# Minibinder mutations against a Luteipulveratus Roadblock/LAMTOR2 domain-containing protein

Target sequence: MTTHERPERWAAESLARPDRATALLDDLLTDADRERGSITLLLCDRDGLLLEPLALSLGDDDRSAEADSMLARLTGVFEAARASSLVMAVVRPGYSAVTDADRRWHQAVIDLTSSGPVRLLGTYVVTRSDVVRLPDPLPCSA

Starting binder sequence: EKAIIAELDNISYYLAREGGHYVIYEVDEESGEEKPVLLPDEDEKIKDEDEAFDVAIKIIIKKAKGSKGPITIHFDYIFDLDDEEED

All structures and binding changes described here are computational predictions, not measurements.

## 1. I73→Q and F75→Q

The I73→Q, F75→Q variant is predicted to bind far worse than the starting design, which remains the running best. Originally, binder strand residue I73 pairs with target A55 and S57 and packs against L56, while loop residue F75 rests on target L56, M70, R73 and L74. The candidate has no reliable predicted pose. Polar glutamines plausibly suit this largely hydrophobic patch poorly.

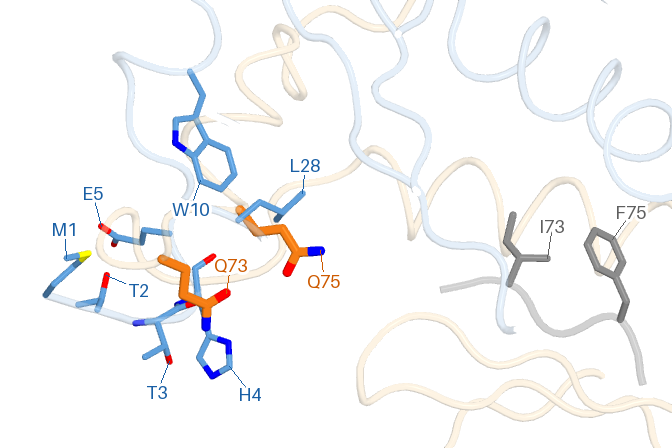
I73→Q and F75→Q laid onto the earlier pose, with old side chains gray, new ones orange and target residues, including H4, W10 and L28, blue. Only one of the repeated predictions is pictured each time, with dashes for its possible hydrogen bonds; some don't hold up in repeat predictions, and the text doesn't count them.

## 2. K65→R and P70→M

With K65→R and P70→M, the binder is predicted to bind more strongly, and both mutations enter the running best. Where binder loop residue K65 has no stable contact, arginine hydrogen-bonds to the target A80 backbone and packs against A81, despite the like-charged R82 nearby. Methionine keeps the proline's contacts with target P53, L54 and A55, and its longer nonpolar chain also reaches L28. Binder F75 gains backbone pairing with target S57, while contacts with target R6 disappear. Either mutation could supply the gain.

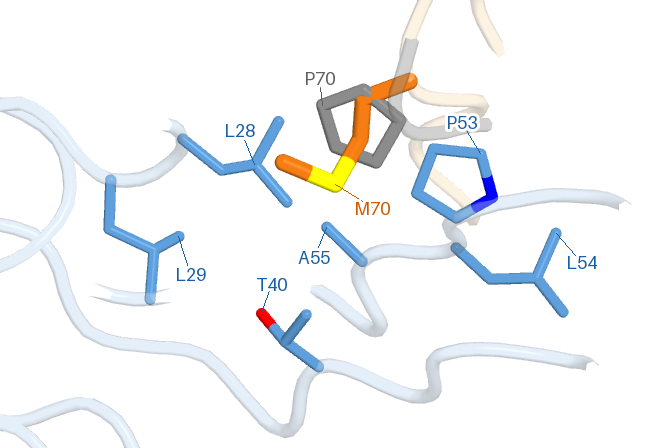
P70→M with target L28, P53, L54 and A55.

## 3. Y77→D

Adding Y77→D should weaken binding, so it is not kept. Neither side chain at this binder loop position contacts the target consistently. However, binder F75 and D76 lose their packing against target L58, and binder K62 leaves A80. The effect seems indirect, perhaps through a changed loop conformation.

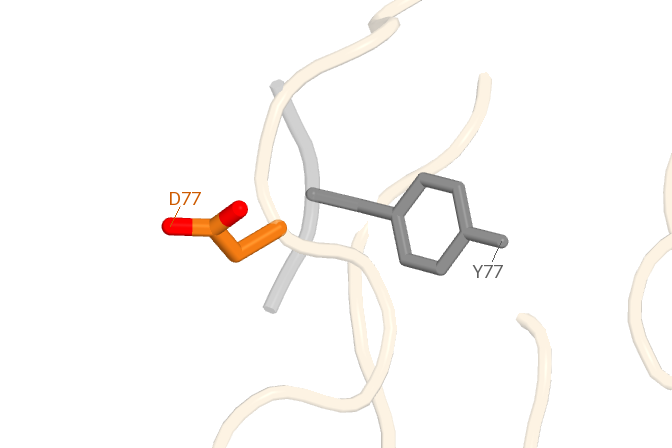
Y77→D, with no target residue close enough to be drawn.

## 4. R65→K, M70→L and D76→E

Together, R65→K, M70→L and D76→E are thought to leave the binder less able to bind, and the running best stands. Lysine gives up the arginine's contacts with target A80 and A81, and the shorter leucine no longer reaches target L28. In the binder loop, glutamate trades a hydrogen bond to the target G59 backbone for bonds with S57. Undoing the contacts gained in candidate 2 may explain the decline, although no mutation is isolated.

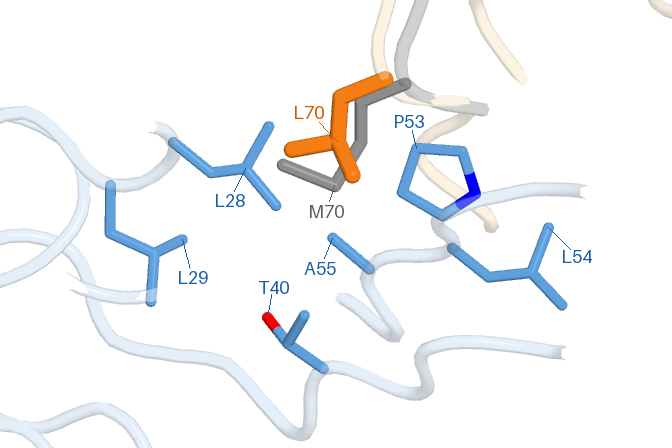
M70→L with target L28, P53, L54 and A55.

## 5. I73→T and D76→V

After I73→T and D76→V, the binder likely binds much more loosely, and neither is retained. Threonine preserves the strand pairing and adds a hydrogen bond to the target A55 backbone, but loses the packing against L56. Valine cannot replace the aspartate's hydrogen bond to target G59 and also loses contact with L58. The added polar contact appears to be poor compensation for these losses.

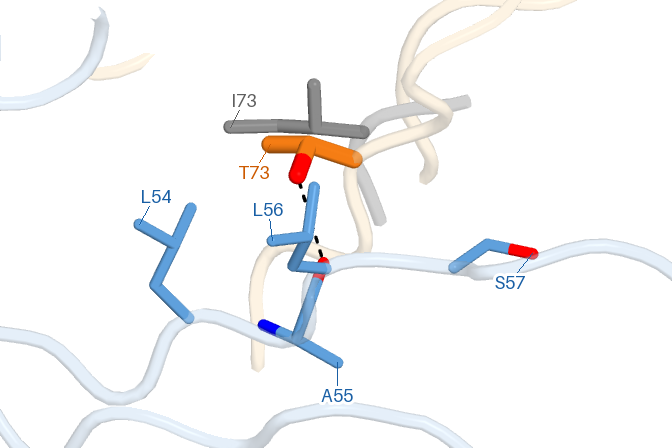
I73→T with target L54, A55, L56 and S57.

## 6. R65→M, I71→V and I73→G

For this binder, R65→M, I71→V and I73→G are predicted to hinder binding greatly, and all are discarded. Methionine still touches target A81 but loses the hydrogen bond to A80. Valine, on the binder strand, keeps target L54 but loses E52, and glycine has no side chain to cover L56. Both strand positions retain their backbone hydrogen bonds, suggesting that pairing alone is insufficient.

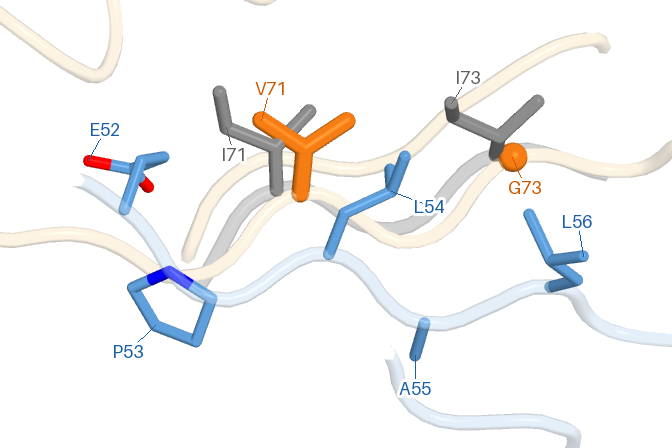
I71→V and I73→G with target E52, P53, L54, A55 and L56.

## 7. I73→P, H74→K and F75→W

The I73→P, H74→K, F75→W variant is expected to bind far worse, leaving the running best unchanged. The original binder residues lie along target A55 to L58, with H74 against S57, but no dependable pose emerges for the candidate. Proline lacks the amide hydrogen used in strand pairing, and tryptophan may crowd the phenylalanine's site. Their effects cannot be separated from the lysine's.

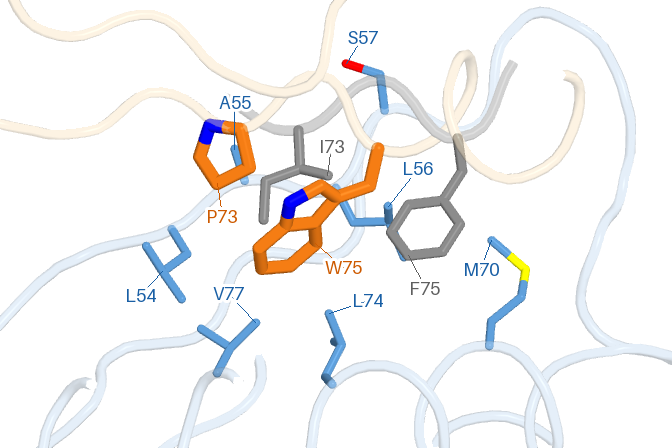
I73→P and F75→W with target L54 to S57, M70, L74 and V77.

## 8. D54→Y

If the binder carries D54→Y, it is expected to bind less strongly, so the aspartate stays. On the binder helix, D54 forms a salt bridge with target R73. Tyrosine packs against R73 and G76 and hydrogen-bonds to the R73 backbone, but offers no negative charge. Binder D50 also loses its packing against R73. Charge pairing seems more useful here than aromatic bulk.

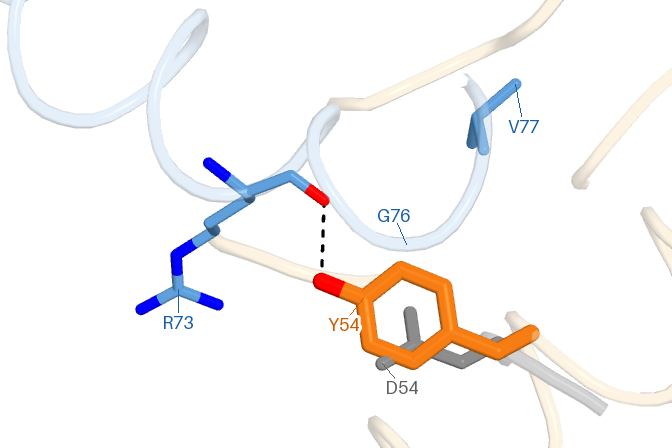
D54→Y with target R73, G76 and V77, the old binder laid onto the new pose.

## 9. T72→F

Adding T72→F should make binding much weaker, and it is not adopted. Threonine on the binder strand only grazes target A55 and S57, whereas phenylalanine packs against A55. Meanwhile, binder I71 loses target L54, F75 loses L58 and K62 loses A80. The rigid ring may gain its own contact by unsettling its neighbors.

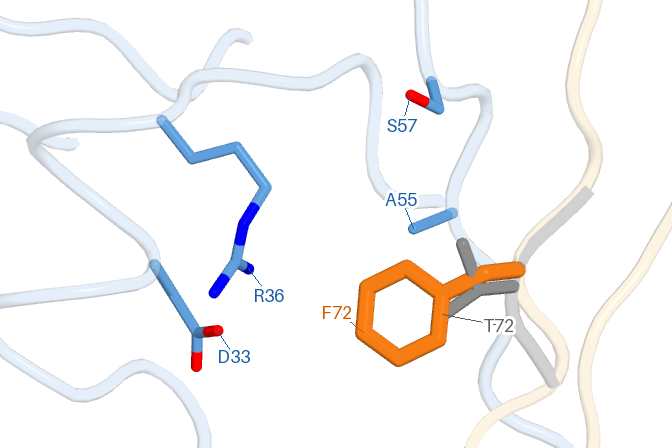
T72→F with target D33, R36, A55 and S57.

## 10. F75→M

F75→M is thought to leave the binder about as able to bind, and the running best keeps phenylalanine. Methionine preserves packing against target L56, L58 and M70 and backbone pairing with S57. Contact with target L74 is lost, as is binder D50's salt bridge with R73. A flexible hydrophobic chain can apparently stand in for the ring.

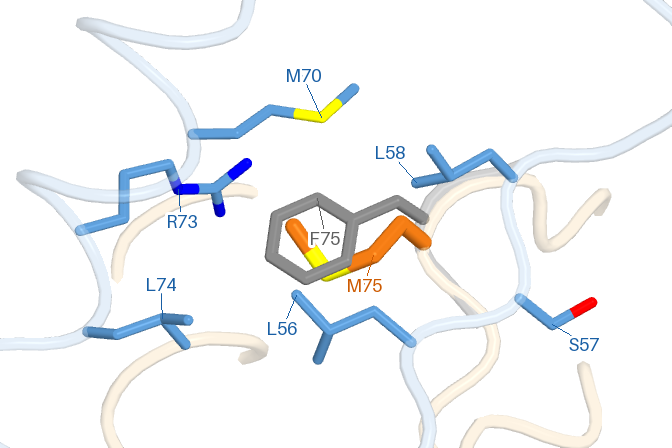
F75→M with target L56, L58, M70, R73 and L74.

## 11. K58→R and R65→P

After K58→R and R65→P, binding is likely much looser, and neither is carried forward. Binder helix residue K58 lies against target G76 and V77, whereas arginine only brushes A80. Proline loses R65's contacts with target A80 and A81 and constrains the binder loop. Binder D54's salt bridge with target R73 also disappears, suggesting a broadly weakened hold on the target helix.

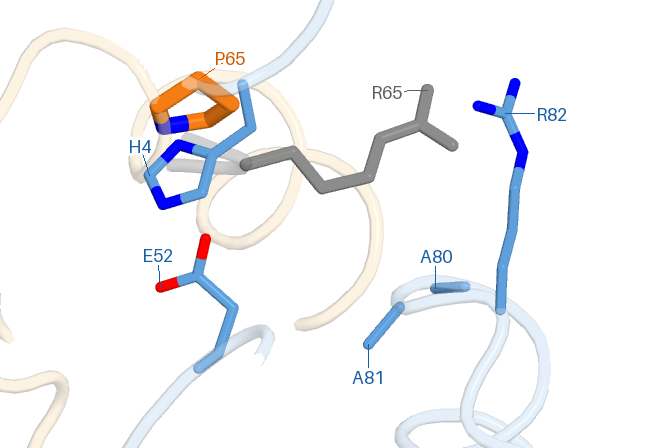
R65→P with target H4, E52, A80, A81 and R82.

## 12. D9→K and D54→N

For this binder, D9→K and D54→N are predicted to hinder binding, and the running best stands. Binder loop position 9 has no consistent target contact with either residue. Asparagine resembles aspartate in size but is neutral, so it loses the salt bridge with target R73 and only grazes G76. As in candidate 8, the missing charge is a plausible cause, although D9→K may contribute.

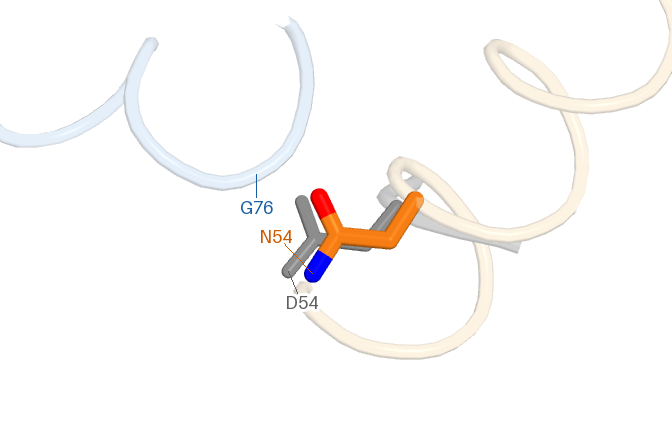
D54→N with target G76, the old binder laid onto the new pose.

## 13. I61→A

The I61→A variant is predicted to bind the target better and becomes the running best. Isoleucine on the binder helix touches target L54, V77, A80 and A81, while alanine touches only V77. Elsewhere, hydrogen bonds appear from the backbones of binder G66 and F75 to target E52 and R63, respectively, and from binder D76 to target S57. The smaller side chain may let the binder settle into a better fit.

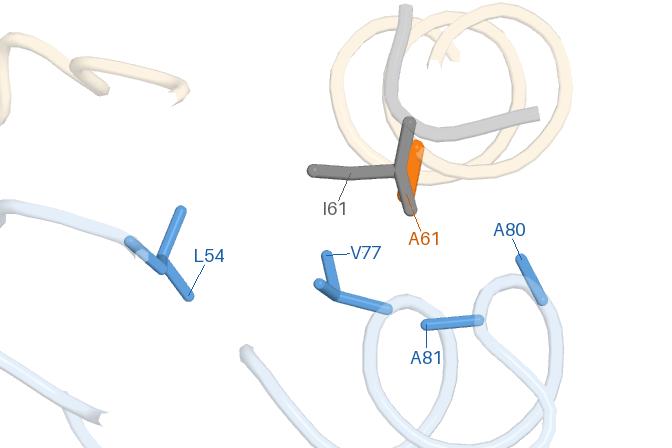
I61→A with target L54, V77, A80 and A81.

## 14. K58→Y

With K58→Y, the binder is expected to bind about as strongly, so lysine is retained. Tyrosine keeps this binder helix position against target G76 and extends to A80. Either a lysine's aliphatic stem or an aromatic ring seems able to cover this surface, and the extra contact brings no evident benefit.

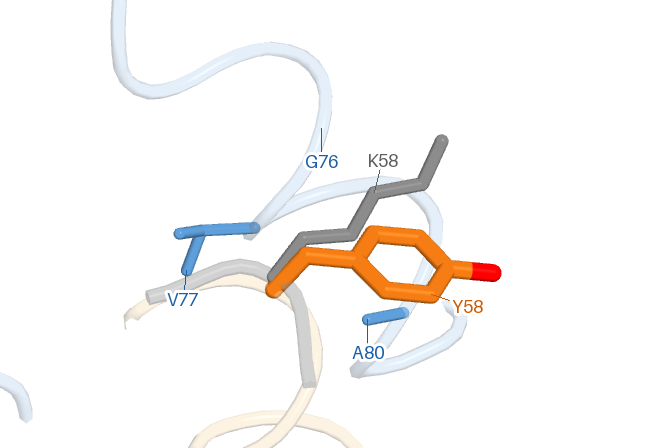
K58→Y with target G76, V77 and A80.

## 15. E42→P, G69→L and T72→K

Adding E42→P, G69→L and T72→K should tighten binding, and all three enter the running best. Binder loop position 42 has no stable target contact before or after. Loop position 69 still only skims target E52 and P53, and strand position 72 only skims A55. Direct contacts therefore do not explain the gain. The backbones of binder S67 and K68 acquire hydrogen bonds to target E52, perhaps reflecting a better-positioned loop, while binder D76 loses one to S57.

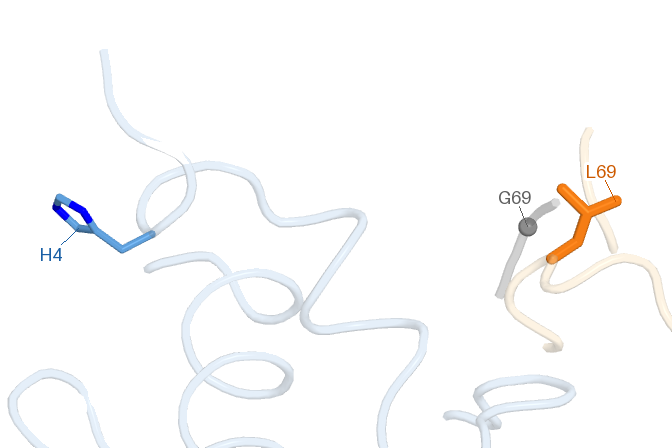
G69→L with target H4.

## 16. L69→F, I73→L and F75→Y

Together, L69→F, I73→L and F75→Y are thought to leave the binder far less able to bind, and none is kept. Position 69 remains marginal to the interface, and leucine reproduces the isoleucine's contacts with target L54 to S57. Tyrosine hydrogen-bonds to the target M70 backbone but loses L58 and R63. Binder S67 and K68 lose their bonds to target E52, as does H74 to S57. A hydroxyl in a hydrophobic site, altered strand packing or a shifted loop could each be responsible.

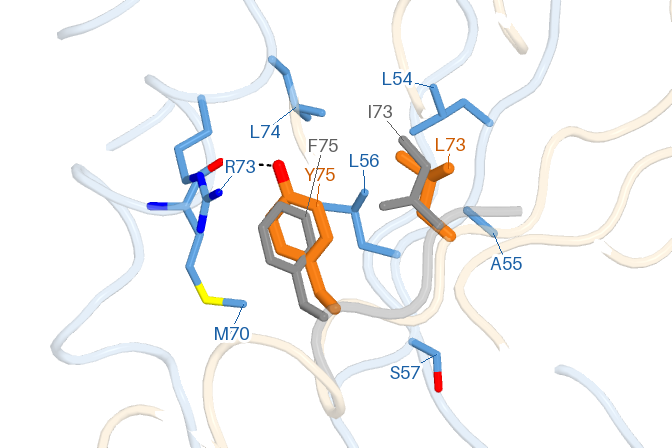
I73→L and F75→Y with target L54 to S57, M70, R73 and L74.

## Final design and target preferences

The overall best is candidate 15, which carries E42→P, I61→A, K65→R, G69→L, P70→M and T72→K. Its modelled interface is confident, and it is predicted to bind far better than the starting design.

Final sequence: EKAIIAELDNISYYLAREGGHYVIYEVDEESGEEKPVLLPDPDEKIKDEDEAFDVAIKIIAKKARGSKLMIKIHFDYIFDLDDEEED

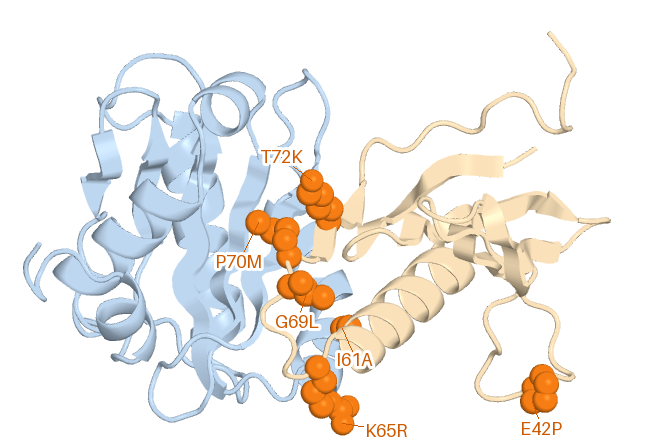
The final complex, with the target pale blue, the binder pale orange and side chains that differ from the start as orange spheres.

The predictions favor a binder strand that pairs with target P53, A55 and S57 and carries hydrophobic side chains. Binder I71 and I73 cover target L54 and L56, M70 reaches target L28, and phenylalanine or methionine at 75 packs against target L56, L58 and M70. Every candidate that replaces I73 is predicted to bind far worse, although each includes other mutations.

Along the target helix, the predictions favor aspartate at binder position 54 opposite R73, a small alanine at 61 against V77, and arginine at 65 bonding to the A80 backbone. Position 58 accepts lysine or tyrosine. The favored design also offers backbone hydrogen bonds from binder residues 66 to 68 to target E52, with binder D76 against target S57 to G59.

The predictions argue against polar residues at binder positions 73 and 75, glycine or proline at 73, loss of the charge at 54, phenylalanine at 72 and aspartate at 77. Overall fit appears to matter more than the added contacts of any one side chain.